Student: The target is the toxin CcdB: MARFGVYRARGSSVLLLDCQSDVVDLGRRLMVPLLPEAGAEIPARMPGLHPVFTIRSERLVMATHLMASVPDREIGAKLLSLSQEADQIMRAIDYLLSGY

The starting nanobody is: ELQLVESGGGLVQAGGSLTVSCAASGDISSIFLIGWSRQAPGKERELVAEIIGRSRLVYADTVKGRFTISRDNAKNTLYLQMNSLKPEDTAMYYCAANPSIAAFIARHWGQGTQVTVSG

Modelled complex:
């Protein structure tokens, strides 16, 4: 697994964005769910906290405040990498954790 | 606590059809994720079909065009209609749900119903 990879949660349609350093191996990874815009109660009022990405022709919201430690066994197939969006991802995480 | 009980599994000939059902103990219309996964002997559990929120449907590529997921909110029941069944569809079929977005990794599973496709 690699940081900024997008993975399917095993046995589910939920996509997980890997936000953990590649040099840290704890049998779990810090992941953020990527959720459909429709039907999610995602605050859209804080610019940069909840970026939207287009993945396989679908608009998915990075639900940064739902970041969670996910056991490796619950992380399924890799779909793609968002490493080109690294700055936007890290700004969202920094905003969540520090407010700046 | 949300409880999920599957039924309707059985033996069916290749090319046949079968519907499996999942009765939920709570209001199915408010559940964030609800769907079907399957596990064949010696294989990992895999997604079959899922409903996200009100109406977004997701299907595994291996079942697209053959399987249809639906729910009946009045009966709190989720369905999987399986057509054109193949021997590789043989598996234990599980109902699974995440009641809310805030508990996206807290998945509830039923005990499963066996579907066996012969021929």
């Amino acid at each position: 697994m690699a940081r900024f990879g997008v993975y399917r949660a095993r046995g589910s349609s939920v996509l997980l964005l890997d936000c953990q350093s590649d040099v840290v191996d704890l049998g779990r990874r810090l992941m953020v769910p990527l959720l459909p815009e429709a039907g999610a109660e995602i605050p859209a009022r804080m610019p940069g906290l909840h970026p939207v990405f287009t993945i396989r022709s679908e608009r998915l919201v990075m639900a940064t405040h739902l970041m969670a430690s996910v056991p490796d066994r619950e992380i399924g197939a890799k779909l793609l990498s968002l490493s080109q969006e690294a700055d936007q991802i890290m700004r969202a995480i920094d905003y969540l954790l520090s407010g700046y | 606590e949300l409880q999920l009980v599957e039924s309707g599994g059985g033996l069916v000939q290749a090319g046949g059809s079968l519907t499996v059902s999942c009765a939920a103990s709570g209001d199915i219309s408010s559940i964030f994720l609800i769907g079907w996964s399957r596990q064949a002997p010696g294989k990992e559990r895999e997604l079959v079909a899922e409903i996200i929120g009100r109406s977004r449907l997701v299907y595994a590529d291996t079942v697209k065009g053959r399987f249809t997921i639906s729910r009946d909110n009045a009966k709190n029941t989720l369905y999987l209609q399986m057509n054109s069944l193949k021997p590789e569809d043989t598996a234990m079929y599980y109902c699974a749900a995440n009641p809310s977005i805030a508990a996206f990794i807290a998945r509830h599973w039923g005990q499963g119903t066996q579907v066996t496709v012969s021929g």

Tutor: All the structures and binding effects we discuss are predicted by computation, and none is measured.

Student: Numbering each chain sequentially, what does the binder edit I105N do?

Tutor: It leaves the ranking about the same. In CDR3, I105 only grazes target A68, S69 and V70, and asparagine just brushes S69. Some framework contacts with target R10 and G11 also disappear, at no evident cost.

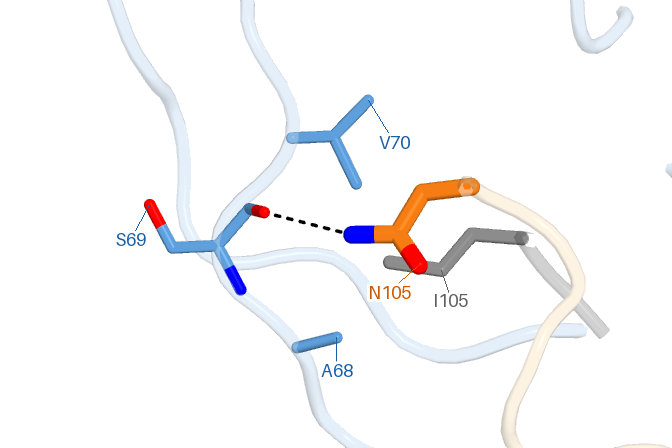
I105N beside target A68, S69 and V70, with the old side chain gray, the new one orange and target residues blue. Each close-up shows one of several predicted models, with close polar atoms joined by dashes; the text goes by what most predictions agree on, which may be fewer bonds.

Student: What about I52W, in CDR2?

Tutor: That mutant ranks far higher and becomes the best design so far. Isoleucine rests only on target P36, whereas tryptophan covers S13, V14, L35 and P36 and hydrogen-bonds to S13. Its broad ring probably suits this largely nonpolar patch, while also offering a hydrogen-bond donor.

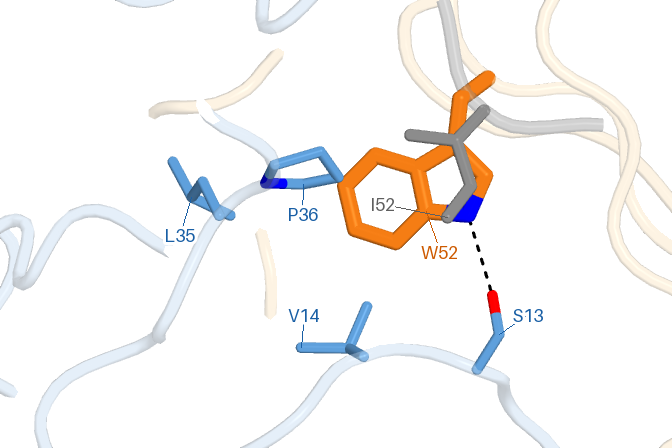
I52W with target S13, V14, L35 and P36.

Student: Keeping W52, how does I101M fare?

Tutor: About level, so it is not kept. This CDR3 side chain loses target I42 and P43 but still lies against L35 and L66, which may be the contacts that matter more.

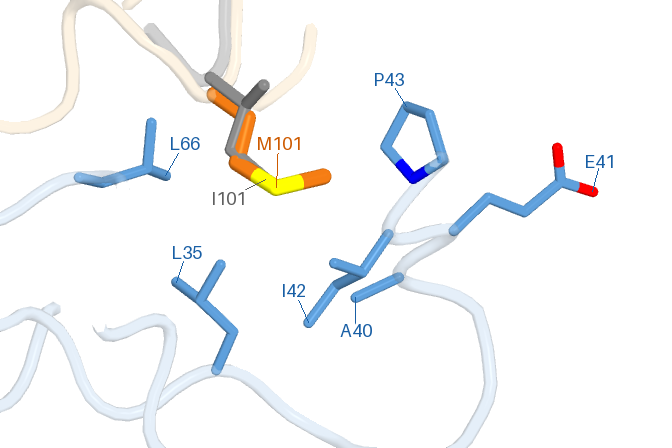
I101M near target L35, I42, P43 and L66.

Student: And R107D, further along CDR3?

Tutor: It ranks far lower. Arginine hydrogen-bonds to the backbone of target G11, and aspartate cannot act as that donor. This may explain the drop, but the mutant has no reliable modelled placement to inspect.

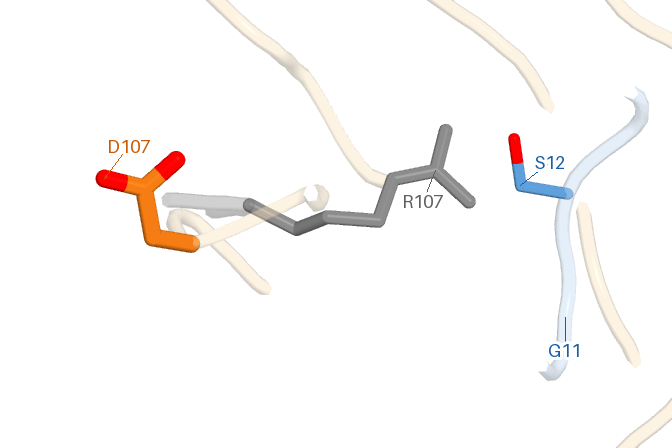
R107D beside target G11 and S12.

Student: What happens with F32Y+I101V+R107S?

Tutor: This also ranks far lower, with no dependable pose. Beforehand, F32 in CDR1 skims target L35, binder I101 sits against the patch around it, and binder R107 bonds to target G11. Any of the edits could contribute.

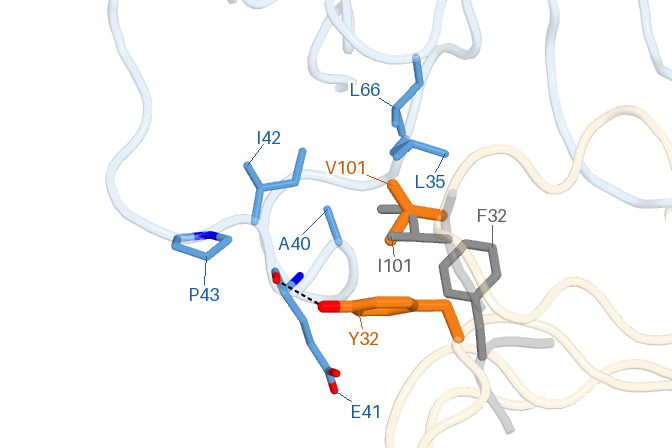
I101V and F32Y near target L35, I42, P43 and L66.

Student: How about I105L?

Tutor: The ranking hardly moves, and isoleucine stays. Leucine settles more closely against target V70, but that brings no clear predicted benefit.

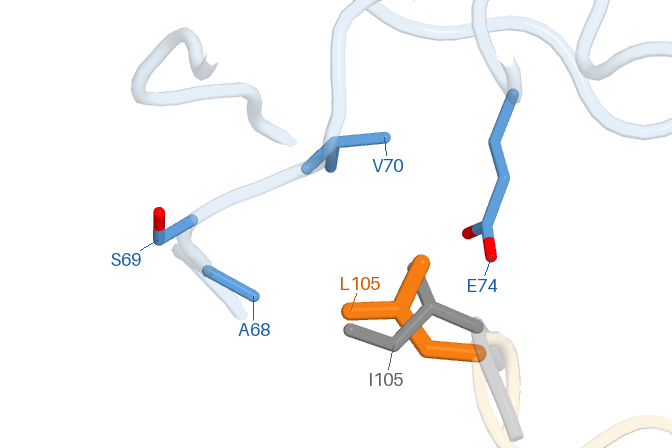
I105L with target A68, S69, V70 and E74.

Student: And W52I+A103F+R107D?

Tutor: Far lower, and the model cannot place the binder with confidence. Binder A103 has no stable contact to lose, but the other edits remove the ring over target L35 and P36 and the arginine that bonds to G11. Each of those substitutions is unfavorable alone, so we cannot judge A103F.

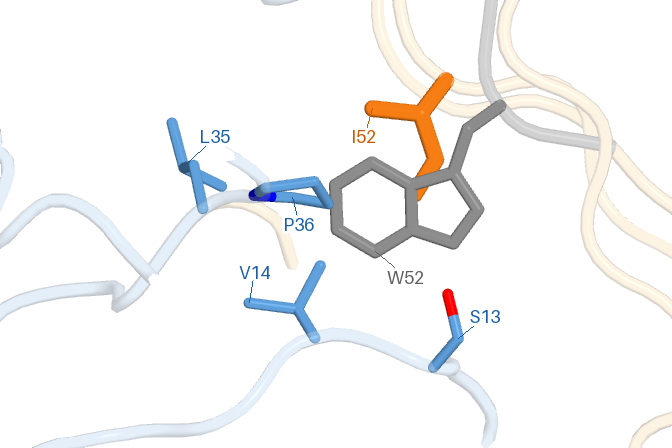
W52I with target S13, V14, L35 and P36.

Student: What does E50T do in CDR2?

Tutor: It ranks lower. Glutamate lies against target S12 and hydrogen-bonds to both the backbone and side chain of S13. Threonine keeps only the side-chain bond, perhaps because it is too short. Binder W52 also loses its bond to that serine, and new contacts from binder F32 and R54 do not compensate.

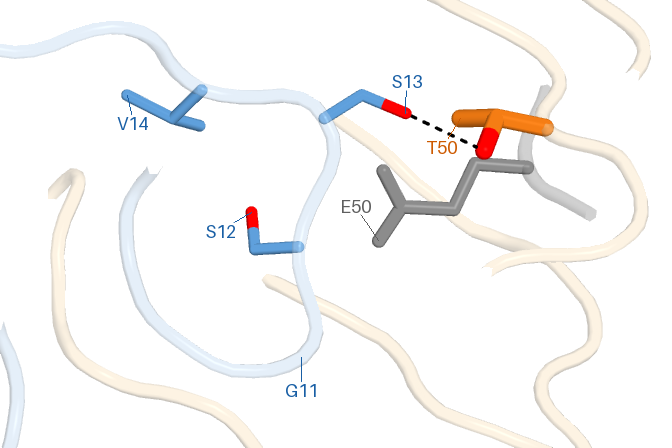
E50T beside target G11, S12, S13 and V14.

Student: Where does S55G+R56Y+I105L land?

Tutor: Higher, making it the best design so far. In CDR2, R56 touches target P36 and forms a salt bridge with E58. Tyrosine hydrogen-bonds to E58 instead and spreads over P36, A38 and G39. Binder W52 now reaches target G39 and A40, and binder L105 meets target V70, while position 55 makes no lasting contact either way. A closer fit to the target loop may explain the gain, though this mutant cannot separate the edits.

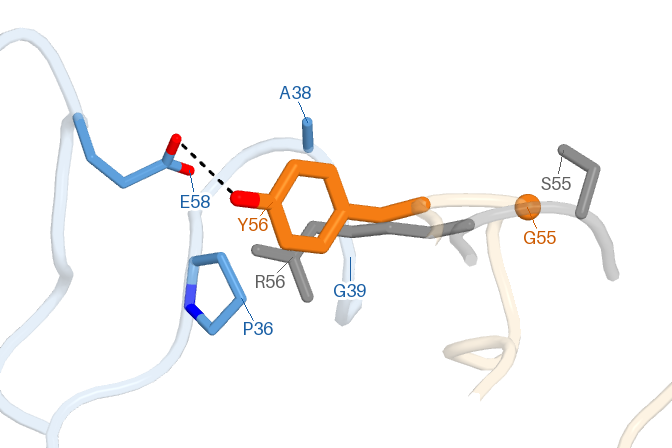
R56Y and S55G near target P36, A38, G39 and E58.

Student: Building on that, what about R54T+I101V+R107I?

Tutor: It ranks lower. At CDR2 position 54, threonine keeps some backbone bonding but gives up target E37 and E41. Valine scarcely reaches target L35 and L66, and isoleucine touches target G11 without arginine's hydrogen bond. The cost may be shared among these losses.

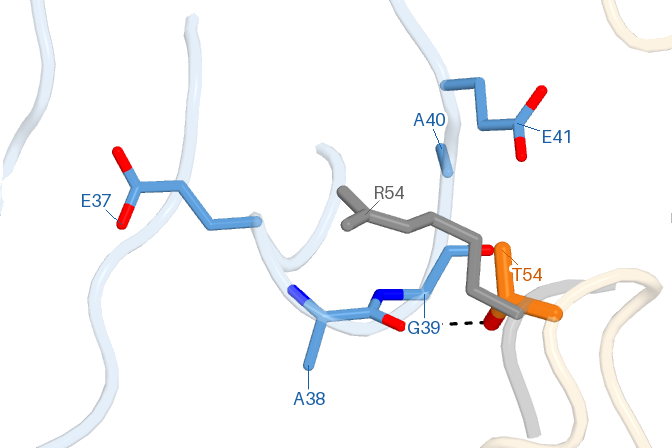
R54T along target E37 to E41.

Student: And V58T?

Tutor: No real change, so valine stays. Both similarly shaped side chains rest on target S13 from CDR2, and the added hydroxyl seems to offer nothing extra.

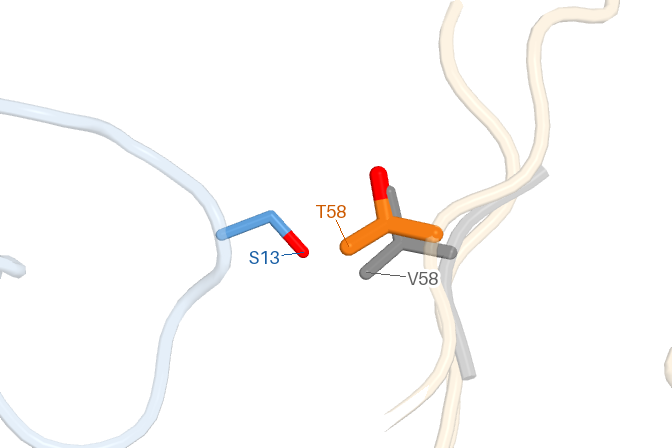
V58T beside target S13.

Student: How does R54N+Y56S+I101F compare?

Tutor: That mutant ranks far lower. Asparagine loses arginine's bonds to the backbone of target E37 and G39, and serine keeps none of tyrosine's contacts. Phenylalanine adds target A40 and E41 to L35 and L66, but the loosening of CDR2 probably outweighs any benefit.

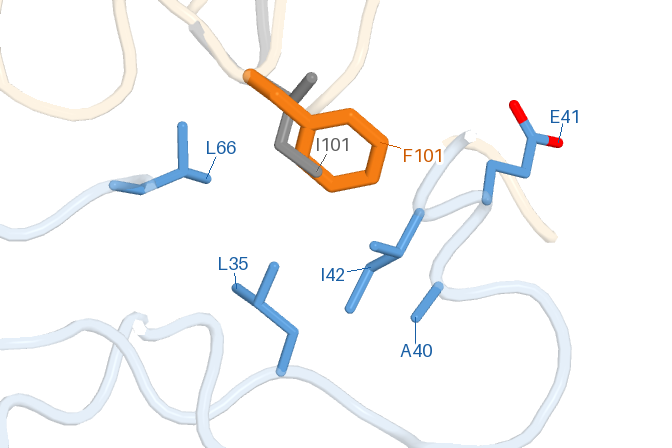
I101F among target L35, A40, E41, I42 and L66.

Student: What about R54Y+F104V+R107K?

Tutor: It comes out lower. Tyrosine lies on target A38 and G39, and lysine on target S12, but neither retains the backbone hydrogen bonding seen with arginine. In CDR3, valine keeps target P33 and gains V14, yet leaves L66 and A68, which phenylalanine covers. Lost bonds and reduced nonpolar coverage are both plausible causes.

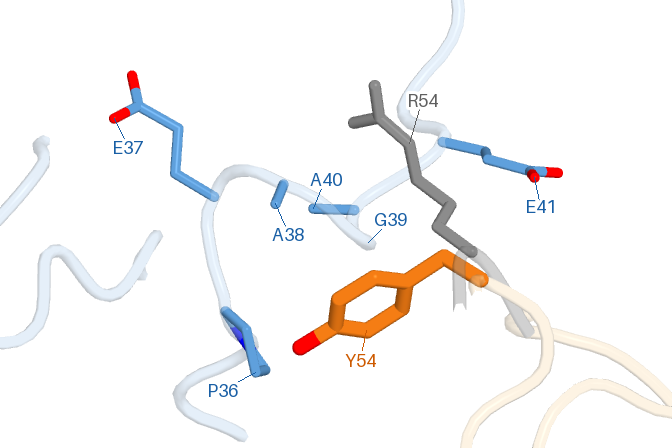
R54Y along target P36 to E41.

Student: And L33K+E50H+R107A?

Tutor: This ranks far lower. Lysine sits closer to target V14 than leucine does, and histidine preserves the bonds to target S13, while alanine loses target G11 and S12. That makes R107A a suspect, although a new charge beside a nonpolar valine, or the loss of glutamate's charge, could also hurt.

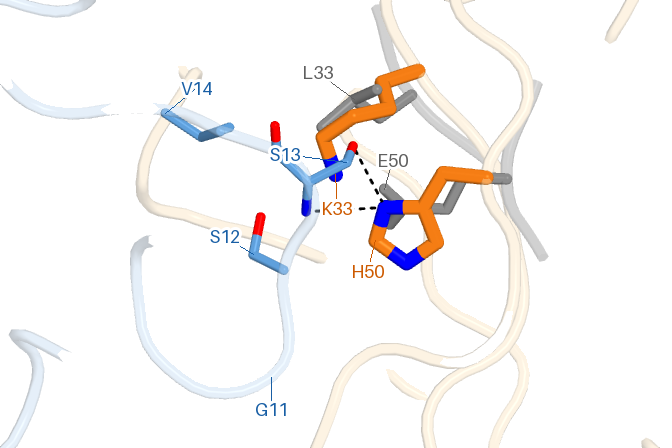
E50H and L33K near target G11 to V14.

Student: What comes of Y56W+V58P+L105R?

Tutor: A lower ranking. Tryptophan lacks tyrosine's hydrogen bond to target E58 and its contact with G39, while proline still touches target S13. Arginine bonds to the backbone of target S69 and pairs with E74, but also approaches the positively charged target R28. A new salt bridge does not ensure a net gain.

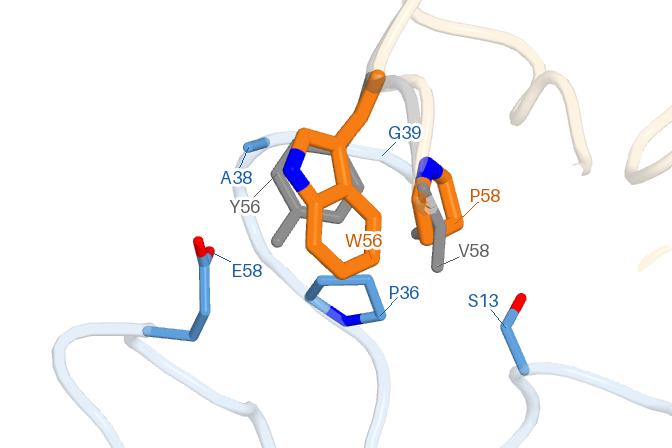
Y56W and V58P with target S13, P36, A38, G39 and E58.

Student: How about G53P, in CDR2?

Tutor: It ranks about the same, and glycine stays. Proline has no backbone NH, and the backbone hydrogen bond with target G39 disappears, so that particular bond appears dispensable.

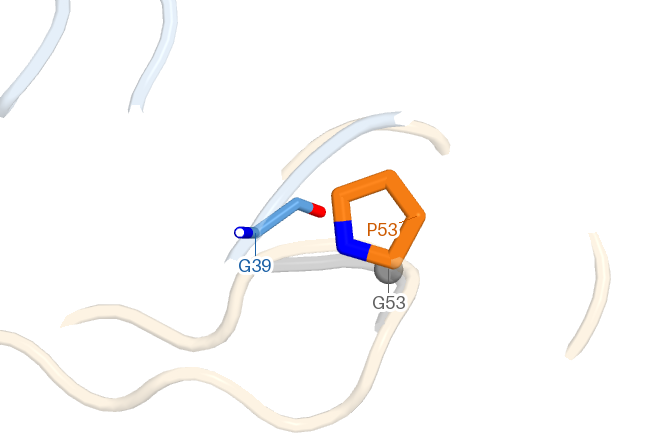
G53P beside target G39.

Student: And L33I+I101M+A102K?

Tutor: It ranks higher and becomes the best design so far. The contacts do not show why. Before and after, binder position 33 grazes target V14, position 101 rests on target L35 and L66, and position 102 just brushes L66. I101M alone makes little difference in an earlier design, and no single edit can take the credit.

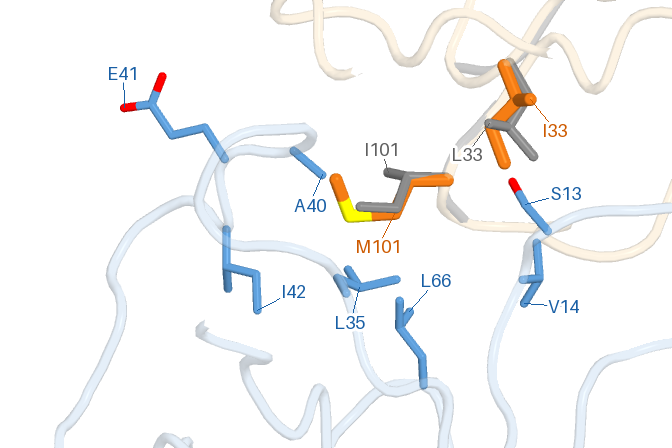
I101M and L33I near target S13, V14, L35 and L66.

Student: From there, what does W52I+Y56R+M101P do?

Tutor: The mutant ranks far lower. Isoleucine retains only target P36 from tryptophan's wide footprint. Arginine regains the salt bridge to target E58 but leaves A38 and G39, and proline hardly reaches target L35 and L66. Coverage shrinks at every edited site, which probably explains the fall.

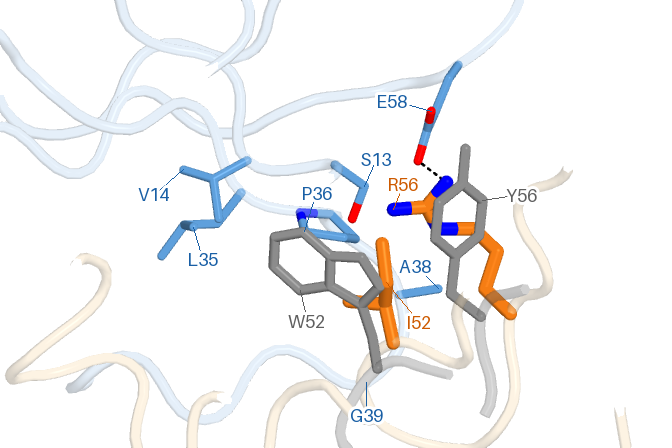
W52I and Y56R with target S13, L35, P36, G39 and E58.

Student: And Y56R by itself?

Tutor: Far lower too, which isolates the value of tyrosine here. Despite its salt bridge to target E58, arginine loses A38 and G39. Binder W52 also lets go of target G39 and A40, and binder R54 loses its backbone bond with G39. Tyrosine seems to help its neighbors hold this loop.

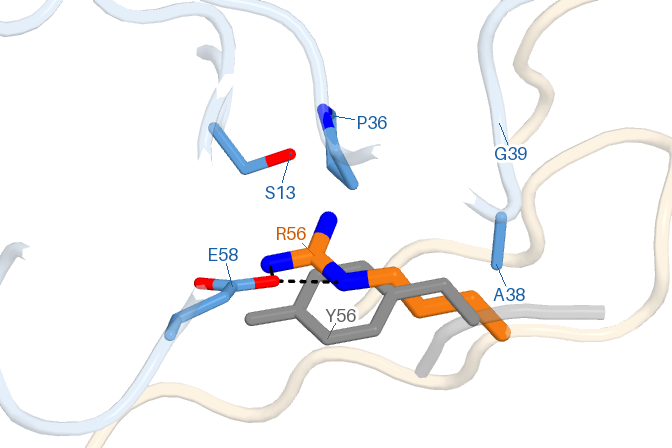
Y56R near target P36, A38, G39 and E58.

Student: Which design is best overall?

Tutor: The one carrying L33I+I52W+S55G+R56Y+I101M+A102K+I105L. It ranks far higher than the start, and its interface is predicted with confidence.

Its sequence is: ELQLVESGGGLVQAGGSLTVSCAASGDISSIFIIGWSRQAPGKERELVAEIWGRGYLVYADTVKGRFTISRDNAKNTLYLQMNSLKPEDTAMYYCAANPSMKAFLARHWGQGTQVTVSG

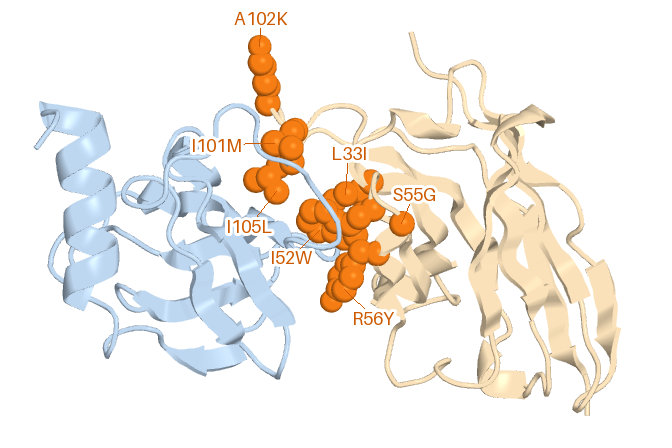
The final complex, with the target pale blue, the binder pale orange and side chains that differ from the start as orange spheres.

Student: So what does this target want from a binder?

Tutor: The predictions most clearly favor aromatic side chains in CDR2: tryptophan at 52, spanning target S13, V14, L35 and P36, and tyrosine at 56, covering target P36, A38 and G39 while bonding to E58. They also favor long polar side chains that reach the target's backbone, with binder E50 at target S13 and binder R107 at target G11.

With less certainty, since the evidence comes mostly from combined edits, they favor arginine at 54 along target E37 to E41, methionine or isoleucine at 101 against target L35 and L66, and phenylalanine at 104 against target L16, P33, L66 and A68. Binder positions 53, 58 and 105 tolerate the single edits tried.

For predicted binding, avoid shrinking 50 or 52, putting an acid at 107, or trading the tyrosine at 56 for arginine's salt bridge.